# Design review: a nanobody against holo-[acyl-carrier-protein] synthase from *Kocuria rhizophila*

The target is holo-[acyl-carrier-protein] synthase from *Kocuria rhizophila*, an enzyme that activates acyl carrier protein by attaching a phosphopantetheine group. The sequence used may be a single domain of it.

Target sequence: MIVGTGVDIVDIARFERQLERTPRLRERLFVPHERELAPRSLAARFAVKEAAAKALLAPPGMIWQDCWVSNDEHGAPHLHTTGTVARQQRARGVDTWHVSISHDGGMAVAFVVAEAQEGSRDD

The site combines three surfaces. One is a helical stretch running from Arg14 to Leu29, rich in arginine but with greasy residues such as Phe15 and Leu25. The second is a charged patch formed by Asp8, Glu50 and Lys54. The third is a mostly nonpolar loop from Leu57 to Trp64.

The binder is a nanobody of 121 residues, numbered sequentially along the chain rather than by an antibody scheme. It meets the target through its three variable loops, CDR1, CDR2 and CDR3.

Starting nanobody: DVQLQESGGGSVQAGGSLTLSCTASGLDLDFHRFGWYRQAPGKERELIATIFHDGLPYYKDSVQGRFIITRDNTGDNTKSTVTLQMNRLKPEDTAVYYCNTNDPISGELTWGQGTRVTVSS

Computed backbone of the complex, before any changes:
Amino acid sequence: MIVGTGVDIVDIARFERQLERTPRLRERLFVPHERELAPRSLAARFAVKEAAAKALLAPPGMIWQDCWVSNDEHGAPHLHTTGTVARQQRARGVDTWHVSISHDGGMAVAFVVAEAQEGSRDD
Amino acid sequence: DVQLQESGGGSVQAGGSLTLSCTASGLDLDFHRFGWYRQAPGKERELIATIFHDGLPYYKDSVQGRFIITRDNTGDNTKSTVTLQMNRLKPEDTAVYYCNTNDPISGELTWGQGTRVTVSS
């Protein structure tokens, strides 16, 4: 059962300028293994975090370091959650995330589906 | 570090309109979500509208179609203006209205001082 969906769009050049202009923003927004990524990939990671918040209906208090993206052997993105984000995920009965990322025209786009599986919500 | 100031509250007859404004100053504001909450007498504070960094709004059902939230996305500025245009006001919209911001780094919510809206029948 789909609990929610979210989409987010980020202008890569503008995002890069914001990272350059604000000291330690990269370190404060991203977990260590994300921080070394190129600006277009960081923009996509930010878009995923925002899309996930939209899929959970914008709960307050979520911290962007409590969610991150990895790529599997096939290059497919996967969303991981802990702390503040995992708490909100559990509150909504979400146990599965689906993520898609695209880059084009200087933009990064992320689409997120939050899904509840049968018998997973009883906590 | 983030500072918020609301304005635009006042009294209006039912069916009227008001525009609330929230001026925010601080660093990294482009990444913040902004929200409008309201608190009616004897009630808990409730979220009525949220606006994301890309300008996408979310509304509580009771205000959907009547209220419009917008933000000025200037990108590299340390100031932002978030606006709540309230149309077709009803007596039940009487409340103190608060803007807030959600800091995605600390999870901390920052609140303005509130602006009072009174809708007479």

Structures and outcomes alike were computed by a structure prediction model, and no experiment has confirmed them. Each variant below was compared with the reference, meaning the best design up to that point.

## 1. Phe52Glu and Asp54Glu

Both replacements fell in CDR2. In the reference, Phe52 lay against the target's Lys54 and Ala58. Asp54 formed a salt bridge with Lys54, although it also sat near the like-charged Asp8.

When introduced into this binder together, Phe52Glu and Asp54Glu were predicted to impair binding to the target severely. The reference was unchanged. The model could not place either glutamate reliably. A likely factor is the extra negative charge close to Asp8, but the pair does not show which replacement did more harm.

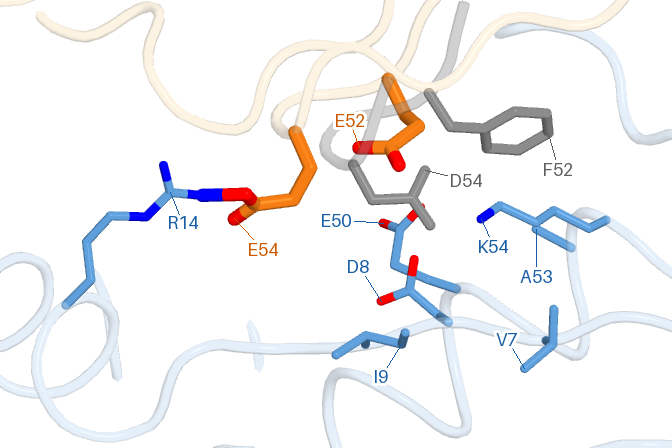
Phe52Glu and Asp54Glu are shown near target residues Asp8, Glu50, Ala53 and Lys54, with the old side chains in gray, the new ones in orange and the target's residues in blue. Each close-up shows one of several predicted models, with close polar atoms joined by dashes; the discussion ignores those that don't recur across predictions.

## 2. Tyr58Gln and Gly107Arg

Tyr58, at the end of CDR2, rested on the target's Leu57. Gly107, in CDR3, only grazed Gly61, Met62 and Ile63.

For the variant carrying Tyr58Gln and Gly107Arg, predicted target affinity was higher than the reference's, and it became the new reference. The Gln58 side chain hydrogen-bonded to the backbone of Lys54 and kept the contact with Leu57. Arg107 made only slight contact with Ile63. The new hydrogen bond may have helped, but the replacements came together, so the gain cannot be assigned to either.

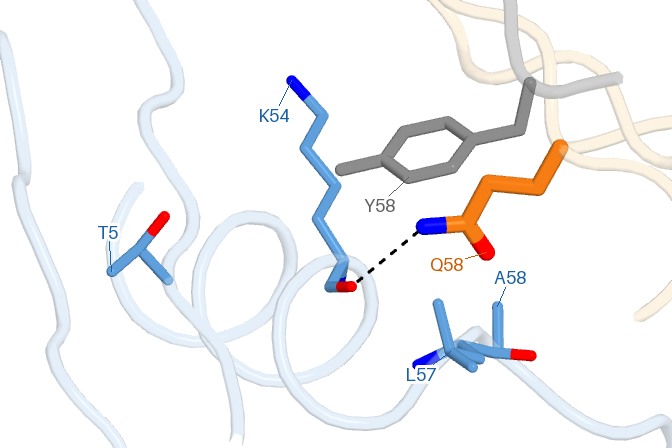
Tyr58Gln is shown beside target residues Lys54, Leu57 and Ala58.

## 3. Arg33Val and His53Phe

In the new reference, Arg33 of CDR1 formed a salt bridge with the target's Glu50. His53 of CDR2 hydrogen-bonded to Asp8 and also touched Phe46 and Glu50.

It is the joint Arg33Val and His53Phe variant whose consequences are reported here: predicted binding worsened greatly, and the reference stayed. Val33 moved against Pro60, Phe53 kept only Glu50, and the whole pose shifted. Two nonpolar side chains had replaced polar ones facing acidic residues, which probably cost more than the new contacts returned. The separate contributions are unknown.

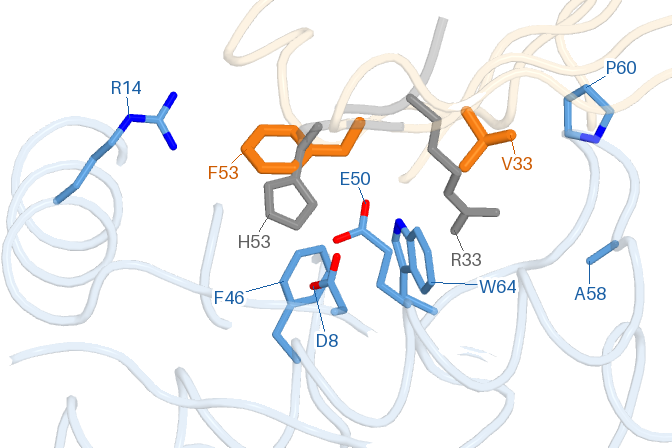
Arg33Val and His53Phe are shown near target residues Asp8, Phe46, Glu50, Pro60 and Trp64.

## 4. Pro104Tyr

Pro104, in CDR3, lay against the target's Trp64.

For the Pro104Tyr variant, the predicted binding affinity held steady, at about the reference's level, and the reference was kept. Tyr104 gave up the Trp64 contact and hydrogen-bonded to Arg28 instead. One interaction seems to have compensated for the other.

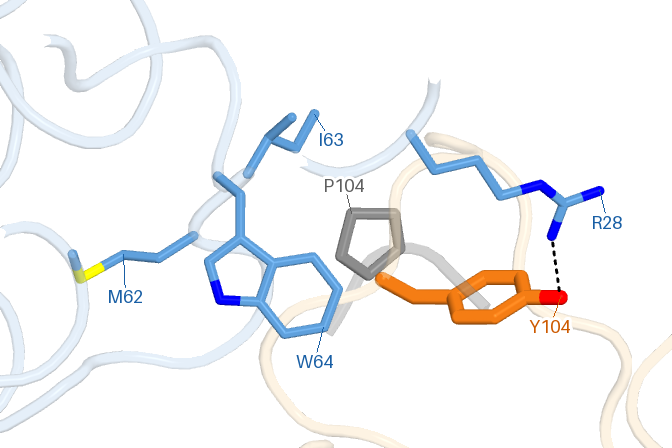
Pro104Tyr is shown near target residues Arg28, Met62, Ile63 and Trp64.

## 5. Phe31His and Gln58Tyr

Phe31, in CDR1, touched the target's Arg14, Phe15, Gln18 and Phe46. Gln58 hydrogen-bonded to the backbone of Lys54 and rested on Leu57; its replacement restored the starting tyrosine.

The Phe31His and Gln58Tyr substitutions together reduced predicted affinity for the target, so the reference stayed. His31 hydrogen-bonded to Gln18 and still reached Leu25 and Phe46, but lost Phe15 and Arg14. Tyr58 kept Leu57 without the hydrogen bond, and the pose shifted. A more polar ring may suit this greasy spot less well, though the loss at position 58 could also have contributed.

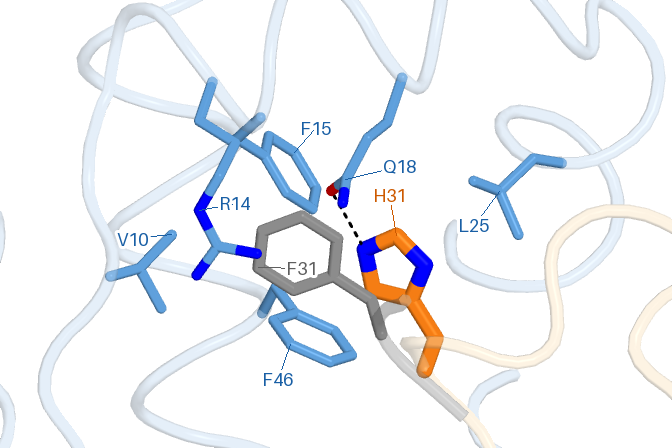
Phe31His is shown among target residues Arg14, Phe15, Gln18, Leu25 and Phe46.

## 6. Asp54Glu and Asn102Lys

Asp54 was still paired with the target's Lys54, close to Asp8. Asn102, in CDR3, had only marginal contact with Ala58, Pro60, Gly61 and Met62.

The short version for Asp54Glu with Asn102Lys: likely much worse binding. The reference was retained. Neither new side chain settled into a reliable position, so the contacts do not explain the result. A charged lysine beside a largely nonpolar loop is one plausible problem, but this pair cannot separate it from the change at position 54.

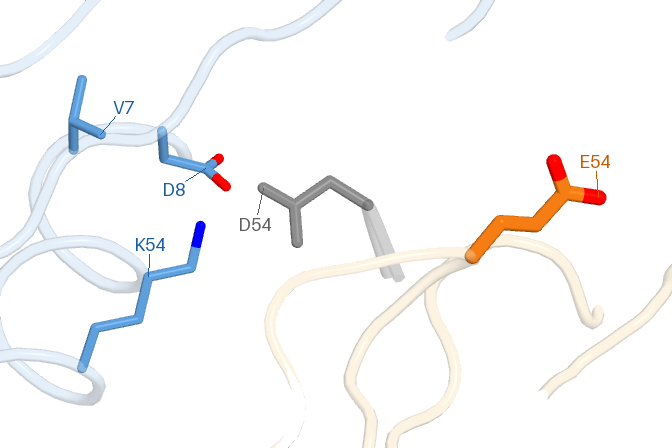
Asp54Glu is shown near target residues Asp8 and Lys54, with the variant laid onto the earlier design's pose.

## 7. Asp103Thr

Asp103, in CDR3, rested against the target's Trp64.

When introduced into this binder, Asp103Thr was predicted to have little or no effect on binding to the target, and the reference stayed. Thr103 only brushed Pro60 and Ile63. Nearby, Arg33 gained a hydrogen bond to the backbone of Met62, while Ile105 lost its contact with Arg28. The Asp103 contact therefore appears dispensable, perhaps because such small shifts balanced out.

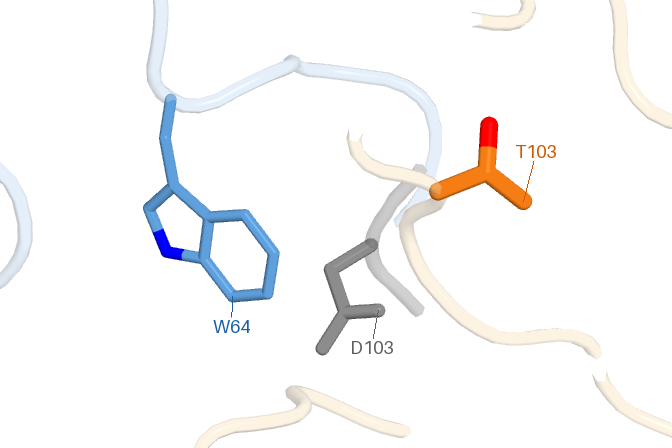
Asp103Thr is shown beside target residue Trp64.

## 8. Phe31Glu

Phe31 still sat among the target's Arg14, Phe15, Gln18 and Phe46.

For the Phe31Glu variant, predicted target affinity was lower than the reference's, and it was not carried forward. Glu31 formed a salt bridge with Arg14 and kept Phe46, but lost Phe15 and Gln18. The new charge pairing probably did not repay the loss of a large aromatic side chain from a partly greasy surface.

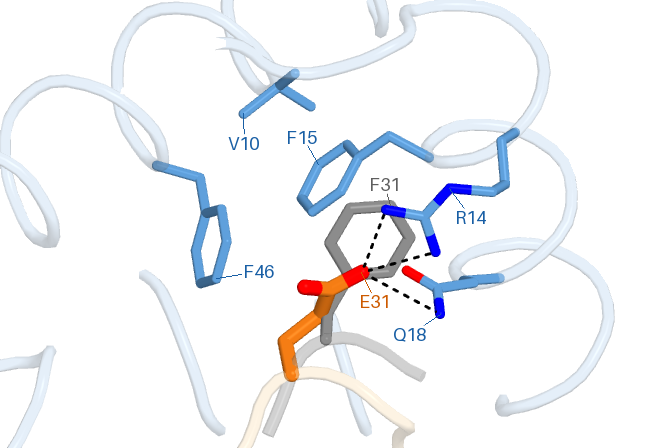
Phe31Glu is shown among target residues Arg14, Phe15, Gln18 and Phe46.

## 9. Asp54Glu

This variant tested the position 54 replacement alone. Asp54 held its salt bridge with the target's Lys54 despite the nearby Asp8.

It is Asp54Glu whose consequences are reported here: predicted binding worsened, and the reference stayed. Glu54 kept no steady contact with the target, even though its charge was the same. The longer side chain probably fits less well between Lys54 and Asp8. The drop was smaller than when Asp54Glu was combined with Phe52Glu or with Asn102Lys.

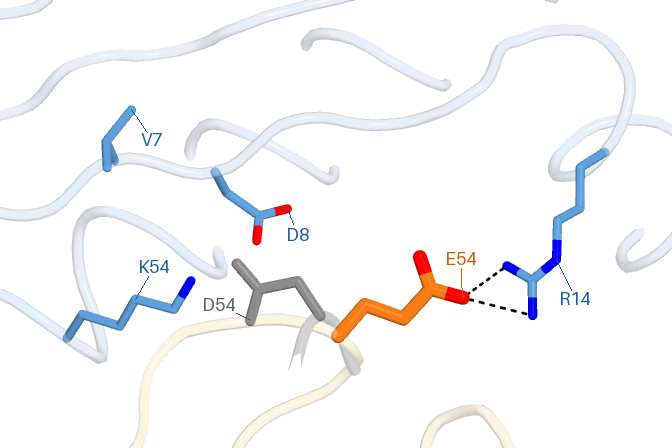
Asp54Glu is shown near target residues Asp8, Arg14 and Lys54.

## 10. Phe52Ile and Pro104Gln

Phe52 lay against the target's Ala53, Lys54 and Ala58. Pro104 again rested on Trp64.

For the Phe52Ile and Pro104Gln variant, the predicted binding affinity declined sharply, leaving the reference in place. Neither new side chain could be positioned with confidence. Isoleucine is nonpolar but lacks an aromatic ring, so lost contact area at position 52 is a possible cause. The pairing leaves that unproven.

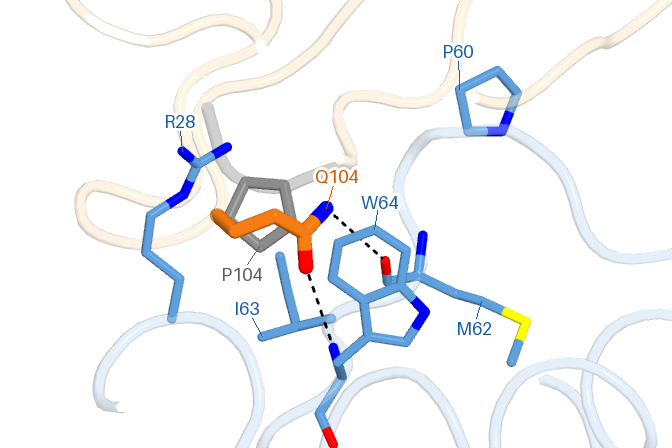
Pro104Gln is shown near target residues Arg28, Pro60, Met62, Ile63 and Trp64.

## 11. Asp30Ser

Asp30, in CDR1, formed a salt bridge with the target's Arg14.

The Asp30Ser substitution was predicted to be roughly neutral with respect to affinity for the target, and the reference was kept. Ser30 still hydrogen-bonded to Arg14. That remaining polar link may be enough at this position, with the full negative charge adding little.

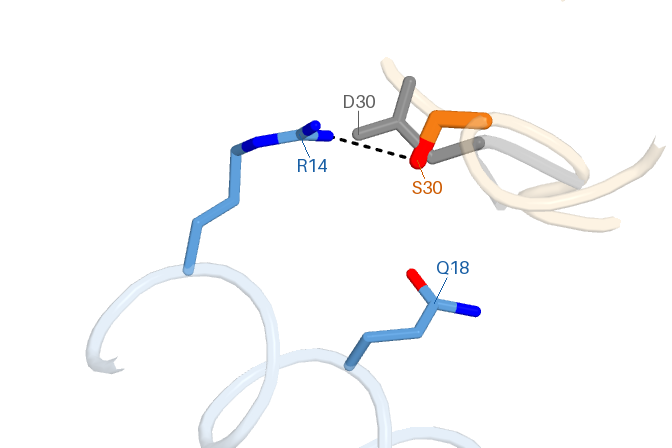
Asp30Ser is shown near target residues Arg14 and Gln18.

## 12. Arg33Pro

Arg33 formed its salt bridge with the target's Glu50.

The short version for Arg33Pro: likely far worse binding. The reference did not change. Pro33 lay against Trp64 but had no charge to offer Glu50. Losing that pairing is the likeliest cause, and proline's rigid backbone may have added to it.

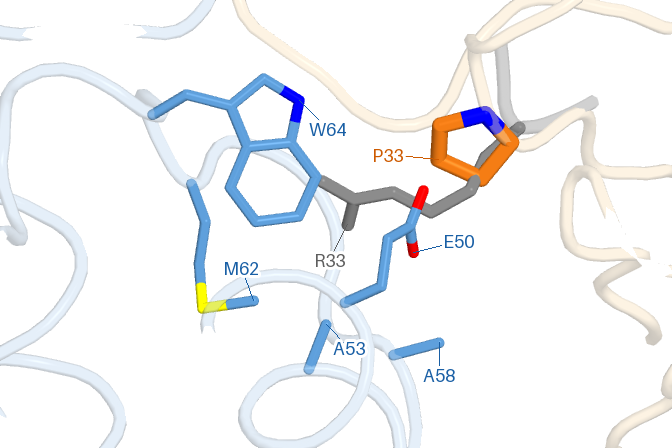
Arg33Pro is shown near target residues Glu50, Ala53, Ala58, Met62 and Trp64.

## 13. Asp28Asn

Asp28, in CDR1, formed a salt bridge with the target's Arg21. It also lay against Gln18 and hydrogen-bonded to it through its own backbone.

When introduced into this binder, Asp28Asn was predicted to improve binding to the target, and the variant became the new reference. Asn28 gave up the salt bridge, but its side chain hydrogen-bonded to Gln18 and Thr22 and touched Thr22 and Leu25. An uncharged amide probably suits these polar and nonpolar neighbors better than a carboxylate.

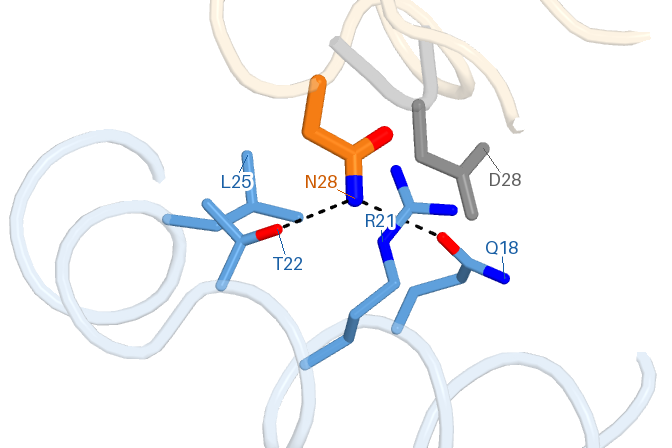
Asp28Asn is shown near target residues Gln18, Arg21, Thr22 and Leu25.

## 14. His53Gly

His53 hydrogen-bonded to the target's Asp8 and touched Phe46 and Glu50.

For the His53Gly variant, predicted target affinity was far lower than the reference's, and the reference stayed. Gly53 held no lasting contact with the target, and Asn28 lost its hydrogen bond to Gln18. With no side chain, glycine could not replace the histidine's polar and ring contacts, which likely explains the drop.

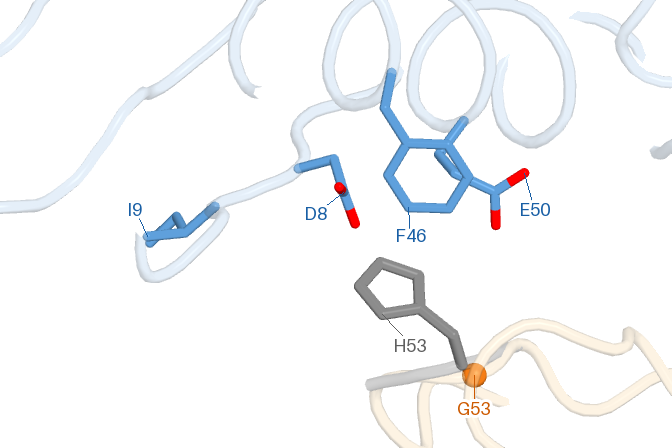
His53Gly is shown near target residues Asp8, Ile9, Phe46 and Glu50.

## 15. Asn102Trp

Asn102 now shared a backbone-to-backbone hydrogen bond with the target's Pro60 and touched Pro60 and Trp64.

It is Asn102Trp whose consequences are reported here: predicted binding improved, and the variant became the new reference. Trp102 lost the Pro60 contacts but lay against Ile63 and Trp64. Phe31 also reached Leu19 and Leu29, and Arg33 reached Trp64. A large aromatic side chain probably suits this nonpolar loop better than a small polar one.

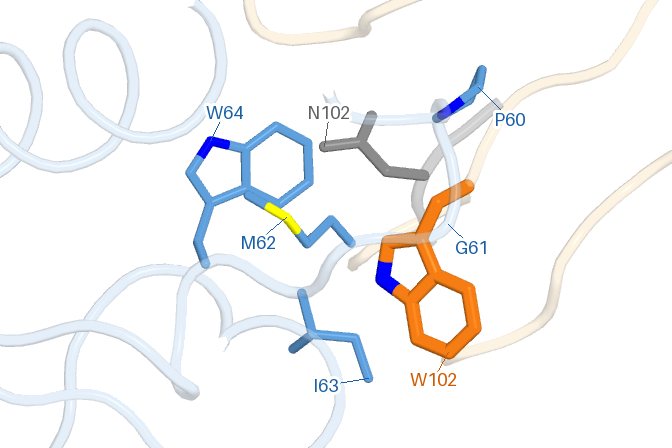
Asn102Trp is shown near target residues Pro60, Gly61, Met62, Ile63 and Trp64.

## 16. Phe31Leu and Gly35Pro

Phe31 now touched the target's Phe15, Gln18, Leu19, Leu25, Leu29 and Phe46. Gly35, also in CDR1, came only marginally near Pro60.

For the Phe31Leu and Gly35Pro variant, the predicted binding affinity declined steeply, and the reference was kept. Leu31 retained Phe15, Leu25 and Phe46 but lost the other three. Pro35 settled against Pro60. The smaller, non-aromatic side chain may explain part of the loss, but proline's effect on the loop cannot be separated from it.

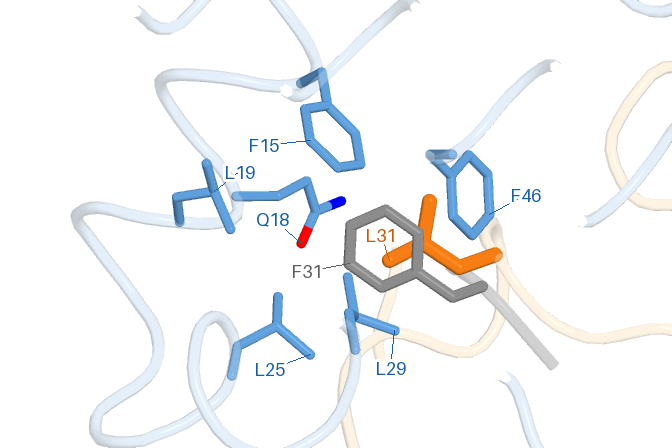
Phe31Leu is shown among target residues Phe15, Gln18, Leu19, Leu25, Leu29 and Phe46.

## 17. Arg33Pro, in the newer reference

The same replacement was now tried in a changed background. Arg33 formed a salt bridge with the target's Glu50, hydrogen-bonded to the backbone of Met62 and lay against Trp64.

The Arg33Pro substitution again greatly reduced predicted affinity for the target, so the reference stood. Pro33 touched only Pro60, and Asp30 lost its salt bridge with Arg14. As before, the missing positive charge opposite Glu50 is the likeliest reason.

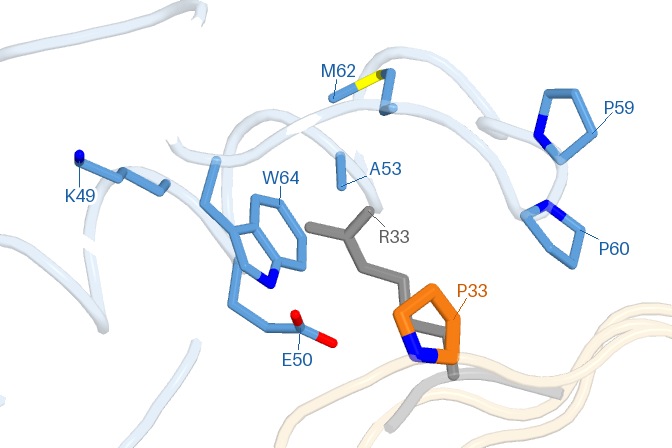
Arg33Pro is shown near target residues Glu50, Pro59, Pro60, Met62 and Trp64.

## The best design and what this target wants

The best design was the variant from trial 15, carrying Asp28Asn, Tyr58Gln, Asn102Trp and Gly107Arg. Its predicted binding was far better than the starting nanobody's.

Final nanobody: DVQLQESGGGSVQAGGSLTLSCTASGLNLDFHRFGWYRQAPGKERELIATIFHDGLPQYKDSVQGRFIITRDNTGDNTKSTVTLQMNRLKPEDTAVYYCNTWDPISRELTWGQGTRVTVSS

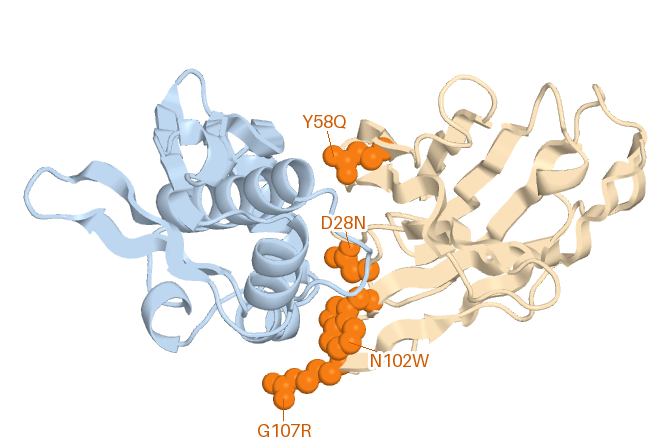
The whole final complex is shown with the target in pale blue, the binder in pale orange and the side chains that differ from the start as orange spheres.

The predictions favor a binder that matches each of the three surfaces with its own chemistry. Against the charged patch, position 33 needs a positive side chain facing Glu50: proline failed there twice on its own, and valine failed alongside another change. Position 53 favors histidine, which reaches Asp8 and Phe46; glycine alone was far worse. Position 54 favors aspartate paired with Lys54, and the longer glutamate was worse even by itself.

On the helical surface, position 31 favors phenylalanine. Glutamate alone was worse, while histidine and leucine also fell short, though each was tested with a second change. Position 28 favors a neutral, hydrogen-bonding asparagine over aspartate.

Along the nonpolar loop, position 102 favors a large aromatic such as tryptophan. Lysine there belonged to a much worse pair, so its own effect is uncertain.

Some lessons are weaker. Phe52 looks worth keeping, but it was replaced only in pairs. Gln58 and Arg107 arrived together, so their shares of the gain remain unknown, and the final model places Arg107 near the like-charged Arg28. Positions 30, 103 and 104 appear more forgiving, since serine, threonine and tyrosine respectively changed little. That tolerance may not extend to every side chain.

The predictions therefore advise against removing the charge at Arg33, stripping the side chain from His53, lengthening Asp54 or placing a charge at position 31. Binding itself remains to be tested.